The target was NTF2-related export protein from Tetrapoda, a factor in the export of RNA from the nucleus. Its binding site combined a helical stretch bearing acidic and hydrophobic side chains with neighboring strands and loops.

Target sequence: MAMAVDFKTYADQACKAAEEFVNIYYETMDKRRRALIRLYLDKATLVWNGNVVTGRDDLNNFFEMLPSSEFQVNMLDCQPVHEQATPSQNTVLVVTSGTVKFDGNRQHYFNQNFLLTAQATPTSTVWKIASDCFRFQDWDNN

Starting nanobody: QVQLVESGGGLVQAGGSLRLSCAASGSIAGAYLLGWYRQAPGKQRELVAAINREGRLMYADSVKGRFTLSRDNAKNTVYLQMNSLKPEDTAVYYCNVFSDRNYWGQGTQVTVSS

All structures and effects on binding were computed, not measured, and may be mistaken. Residues are numbered sequentially along each chain, not by an antibody scheme. Every edit was in the binder, and each mutant was compared with the working design, the best one up to that point.

## Mutant 1: Phe98 to Trp

Phe98, in CDR3, rested against the target's Phe102 and Phe136. Changing it to Trp was predicted to stabilize the complex, and this mutant became the working design.

The indole kept those partners and also reached the target's Trp48, Leu66, Pro67 and Trp139. The larger ring probably filled this hydrophobic patch more completely, outweighing the loss of a salt bridge between binder Arg56 and target Glu64.

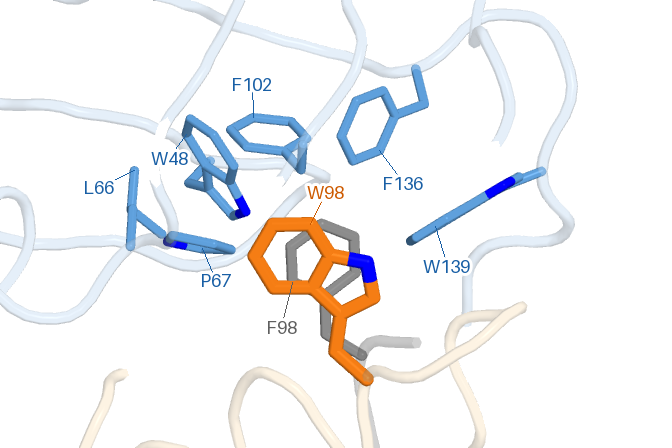
Phe98 to Trp beside the target's Trp48, Leu66, Pro67, Phe102, Phe136 and Trp139, with the old side chain gray, the new one orange and target residues blue. Only one of the repeated predictions is pictured each time, with dashes for its possible hydrogen bonds; a bond that most other predictions lack is treated as absent in the text.

## Mutant 2: Arg101 to Lys

Arg101, in CDR3, only grazed the target's Trp139 and Asp140. Lys made no appreciable difference to predicted stability and was not kept. It still brushed Trp139, and swapping one positive side chain for another at the rim probably changed little.

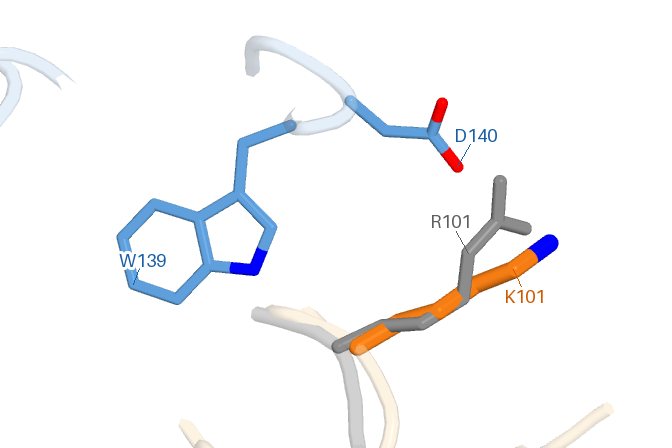
Arg101 to Lys near the target's Trp139 and Asp140.

## Mutant 3: Leu33 to Met, Asn102 to Asp

Leu33, in CDR1, lay against the target's Met65, while Asn102, in CDR3, leaned on the target's Trp139. Together the edits were computed to be favorable, and both entered the working design.

Met33 held Met65 and extended to the target's Leu66, whereas Asp102 made no lasting contact. A flexible, nonpolar side chain may have fitted the surface better, but neither edit was tested alone.

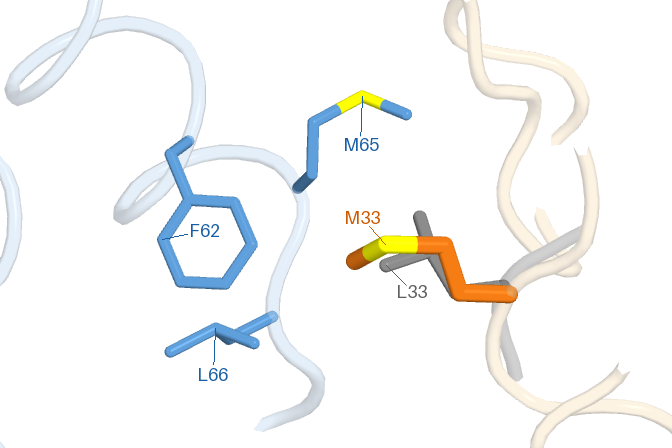
Leu33 to Met with the target's Phe62, Met65 and Leu66.

## Mutant 4: Ala50 to Gly, Arg53 to Asn

In CDR2, Ala50 lightly touched the target's Met65, and Arg53 formed a salt bridge with the target's Asp103. This pair was predicted to destabilize the complex greatly and was discarded.

Gly50 remained marginal, and Asn53 offered Asp103 only a neutral hydrogen bond. Losing the charge pair could have been costly, as could loosening a strand with glycine.

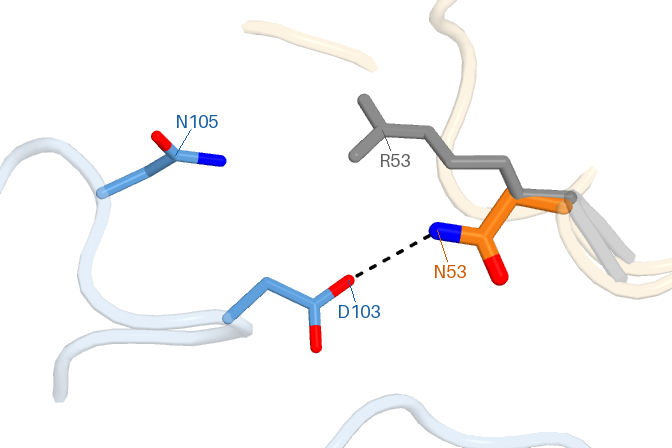
Arg53 to Asn beside the target's Asp103 and Asn105.

## Mutant 5: Leu57 to Asp, Trp98 to Phe

Leu57, in CDR2, skimmed the target's Met65, and Trp98 now covered the target's Leu66, Pro67, Phe102 and Phe136. The combination was computed to be unfavorable, so the working design stood.

Phe98 kept the aromatic partners but lost Leu66 and Pro67, while Asp57 stayed peripheral. Reduced packing was a likely cause, although adding negative charge near an acidic helix may also have mattered.

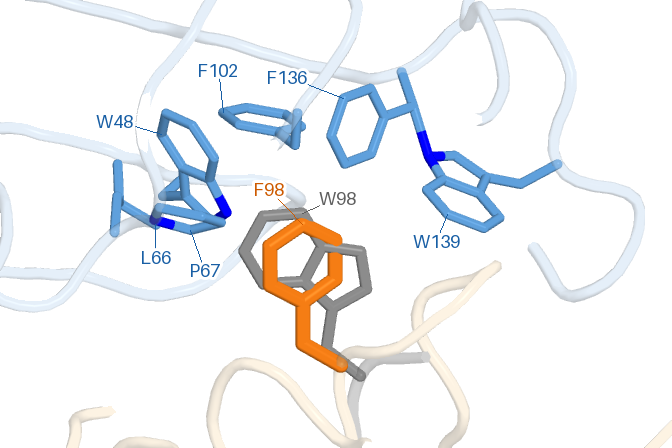
Trp98 to Phe among the target's Trp48, Leu66, Pro67, Phe102, Phe136 and Trp139.

## Mutant 6: Ala50 to Leu, Trp98 to Thr

These edits replaced Ala50, at the edge of the target's Met65, and Trp98, on the hydrophobic patch around the target's Phe102. They were predicted to destabilize the complex, and neither was retained.

Leu50 reached the target's Phe62, but Thr98 gave up all the tryptophan's partners and touched only the target's Trp139. Leaving that patch uncovered could have masked any benefit from the leucine.

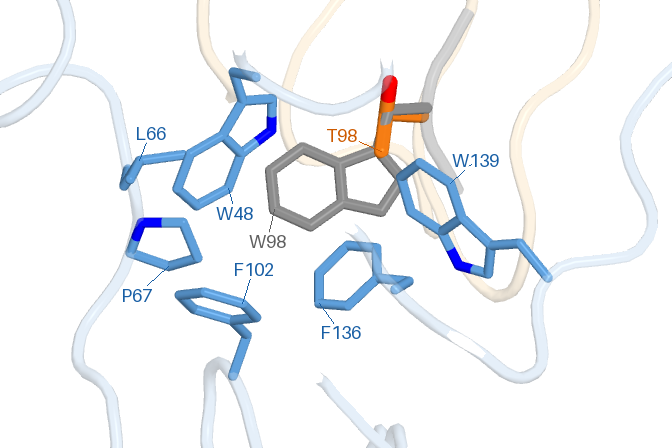
Trp98 to Thr, shown with the target's Trp48, Leu66, Pro67, Phe102, Phe136 and Trp139.

## Mutant 7: Tyr32 to Phe, Arg56 to Pro

Tyr32, in CDR1, sat against the target's Pro67 and Asp103 and hydrogen-bonded to its Asn105 and Phe102 backbone. Arg56, in CDR2, lay along the target's Glu64 and Met65. The mutant was computed to be strongly unfavorable and was dropped.

No reliable binding arrangement emerged, so contacts could not explain the result. Phe lacks the tyrosine hydroxyl, and proline may have distorted CDR2.

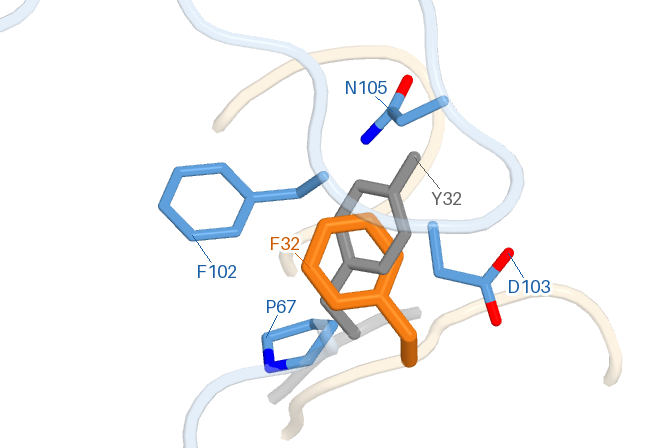
Tyr32 to Phe with the target's Pro67, Phe102, Asp103 and Asn105.

## Mutant 8: Tyr32 to Thr, Asn52 to Phe

Tyr32, with its contacts around the target's Pro67 and Asn105, was edited alongside Asn52, a CDR2 residue that touched the target's Met65 and hydrogen-bonded to its backbone. Severe destabilization was predicted, and the mutant was set aside.

The model could not place this binder with confidence. One possibility was that a bulky ring, unable to make the asparagine's hydrogen bond, fitted poorly against the helix end.

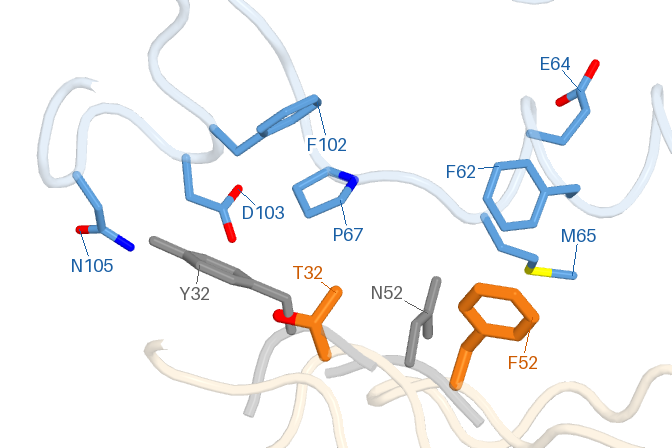
Tyr32 to Thr and Asn52 to Phe, with the target's Met65, Pro67, Phe102, Asp103 and Asn105.

## Mutant 9: Tyr32 to Val, Asn52 to Arg

The same positions changed again: Tyr32 beside the target's Pro67 and Asp103, and Asn52 at the target's Met65 backbone. This pairing was computed to be highly unfavorable and was not adopted.

Val32 retained only Pro67. Arg52 touched Met65 without the backbone hydrogen bond, and binder Met33 slipped off the target's Leu66. Lost polar contacts at either edited position could have been responsible.

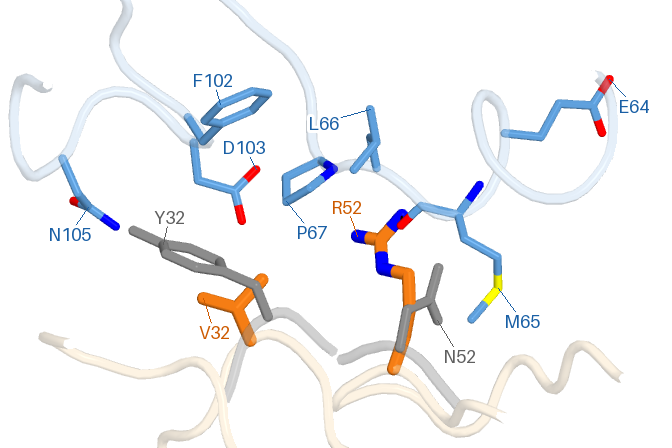
Tyr32 to Val and Asn52 to Arg near the target's Glu64, Met65, Leu66, Pro67, Phe102 and Asn105.

## Mutant 10: Gly30 to Asn

Gly30, in CDR1, had no persistent contact with the target. The edit was computed to be essentially neutral and was left out. Asn30 found no partner either, presumably because it lay outside the interface.

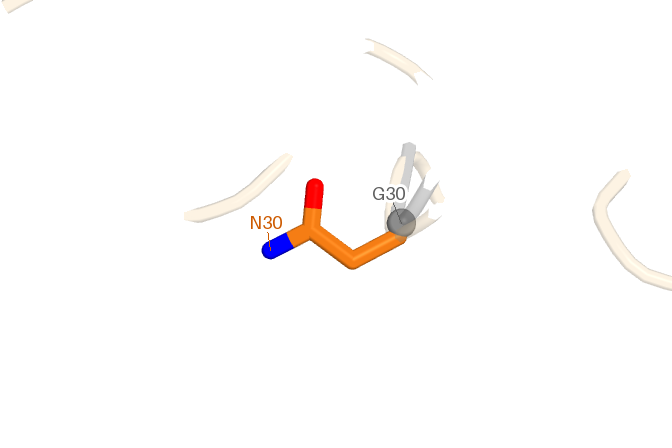
Gly30 to Asn, with no target residue close enough to draw.

## Mutant 11: Trp98 to Phe

Trp98, spanning the target's Leu66, Pro67, Phe102 and Phe136, was this time reverted alone. The reversion was predicted to destabilize the complex, so Trp stayed.

Phe98 contacted the target's Phe102, Phe136 and Trp139 but missed Leu66 and Pro67. The isolated edit suggested that the indole's value lay in bridging the aromatic cluster and that loop.

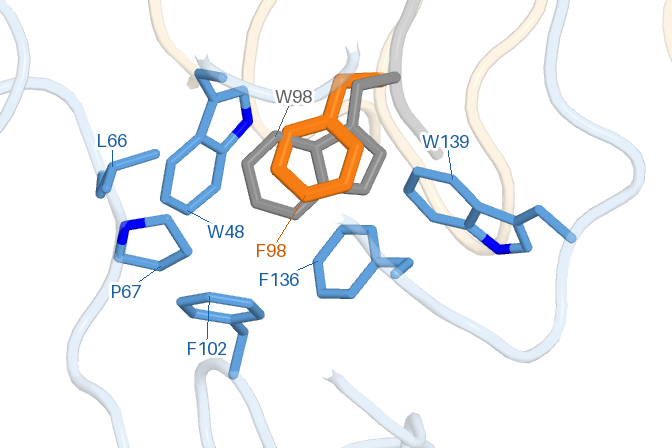
Trp98 to Phe against the target's Trp48, Leu66, Pro67, Phe102, Phe136 and Trp139.

## Mutant 12: Tyr32 to Val, Arg56 to Gln

Tyr32 supplied hydrogen bonds to the target's Phe102 backbone and Asn105, while Arg56 flanked the target's Glu64 and Met65. Predicted stability hardly moved, and the working design was unchanged.

Val32 touched only the target's Pro67, and Gln56 made just glancing contact with its predecessor's partners. Neither original side chain therefore seemed essential. That pointed to Arg52 as the likelier problem in mutant 9, which shared Val32.

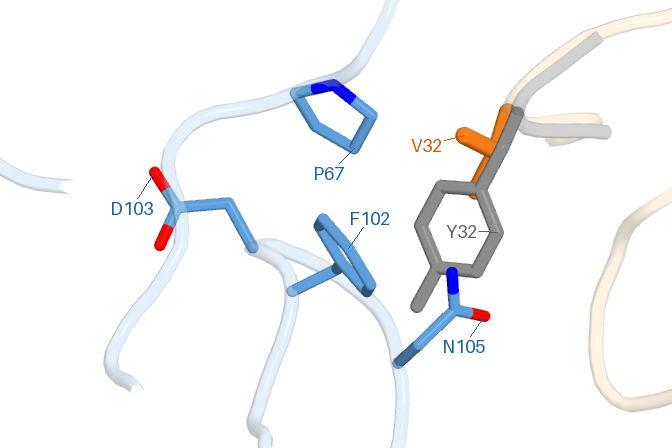
Tyr32 to Val beside the target's Pro67, Phe102, Asp103 and Asn105.

## Mutant 13: Asn52 to Asp, Tyr59 to Leu

Asn52 hydrogen-bonded to the target's Met65 backbone, and Tyr59, also in CDR2, grazed the target's Asp58. The edits were predicted to destabilize the complex markedly and were rejected.

Leu59 remained peripheral. Asp52 still touched Met65 but lost the hydrogen bond, and new contacts elsewhere did not compensate. Aspartate matches asparagine in size but cannot donate to a backbone carbonyl, and its charge may have been unwelcome near the target's Glu64. The paired edit left this explanation unproven.

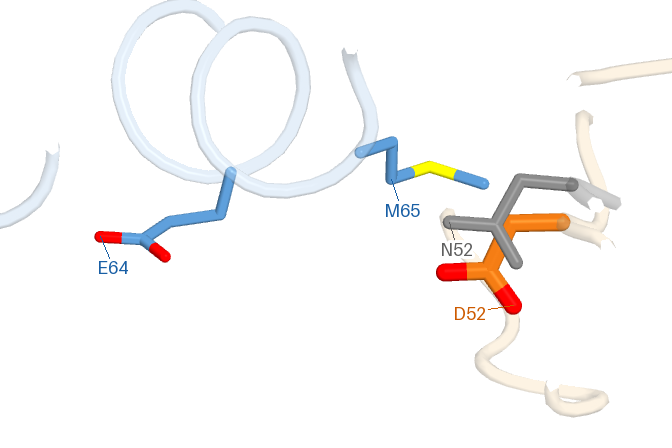
Asn52 to Asp next to the target's Glu64 and Met65.

## Mutant 14: Tyr32 to Phe, Met58 to Phe

Tyr32 bonded to the target's Asn105 and Phe102 backbone, while Met58, in CDR2, lay across the target's Asp58, Asn61, Phe62 and Met65. The computed effect was negligible, and neither edit was carried forward.

Phe58 covered the same helical surface. Phe32 lost the hydrogen bonds but nestled against the target's Pro67, Asp103 and Asn105. Its apparent tolerance made Pro56 the stronger suspect in mutant 7.

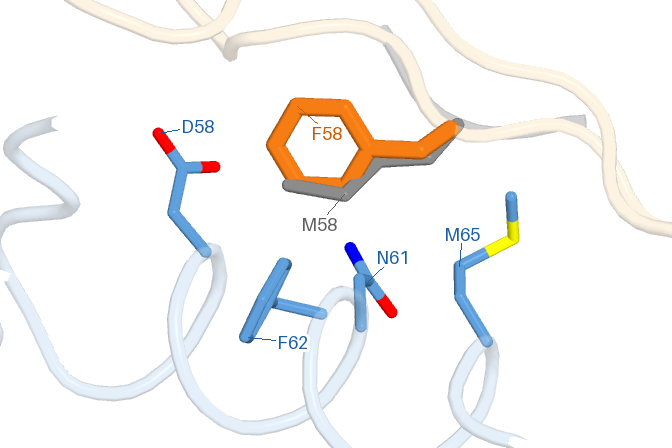
Met58 to Phe over the target's Asp58, Asn61, Phe62 and Met65.

## Mutant 15: Ala50 to Ile, Tyr59 to Gly

Ala50 and Tyr59 made only faint contact with the target's Met65 and Asp58, respectively. Their joint replacement was computed to be favorable, and both edits joined the working design.

Ile50 packed against the target's Phe62 and Met65, while Gly59 stayed marginal. The binder's framework Leu47 also gained contacts with the target's Val53 and Phe62, and a backbone hydrogen bond to its Val52. Isoleucine plausibly filled space that alanine had left empty, though glycine may have helped the binder settle.

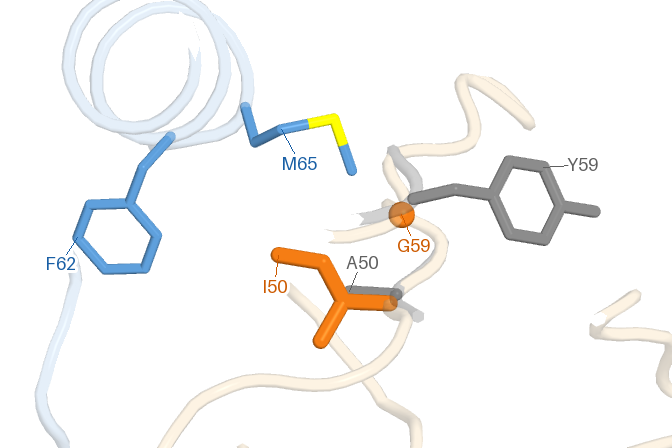
Ala50 to Ile and Tyr59 to Gly with the target's Phe62 and Met65.

## The final design and what the target favored

Mutant 15 was the best overall, with a confidently modelled interface and a far more favorable prediction than the start. It carried Leu33 to Met, Ala50 to Ile, Tyr59 to Gly, Phe98 to Trp and Asn102 to Asp.

Final sequence: QVQLVESGGGLVQAGGSLRLSCAASGSIAGAYMLGWYRQAPGKQRELVAIINREGRLMGADSVKGRFTLSRDNAKNTVYLQMNSLKPEDTAVYYCNVWSDRDYWGQGTQVTVSS

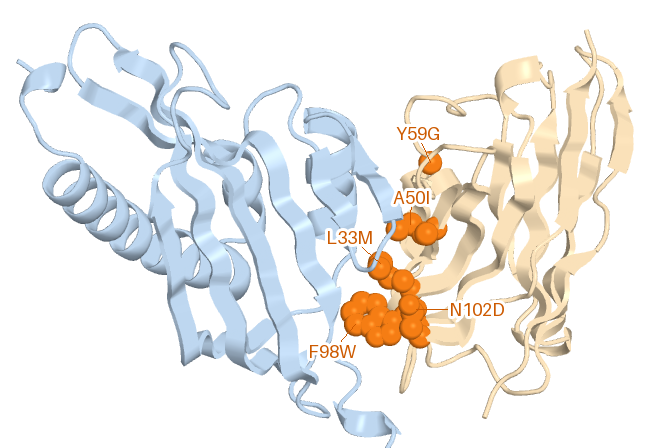
The final complex, with the target pale blue, the binder pale orange and side chains that differ from the start as orange spheres.

The predictions favored broad hydrophobic coverage. The firmest evidence was for Trp at binder position 98, over the target's Pro67, Phe102 and Phe136. Around the target's Phe62 and Met65, they favored nonpolar side chains: Met33 and Ile50, each supported only by paired edits, and either Met or Phe at 58. Binder framework residues Tyr37, Gln44, Arg45, Leu47 and Trp104 met the target strand from Asn51 to Val53, but were never varied.

Among polar residues, the predictions favored keeping binder Asn52, a small, neutral hydrogen-bond donor at the target's Met65 backbone. Every mutant replacing it fared much worse, though each carried a second edit. Binder positions 30, 32 and 101 appeared more permissive, and 56 accepted Gln. The edits to avoid were smaller side chains at 98, bulky or charged ones at 52 and, less certainly, proline at 56 and the pairing of Gly50 with Asn53.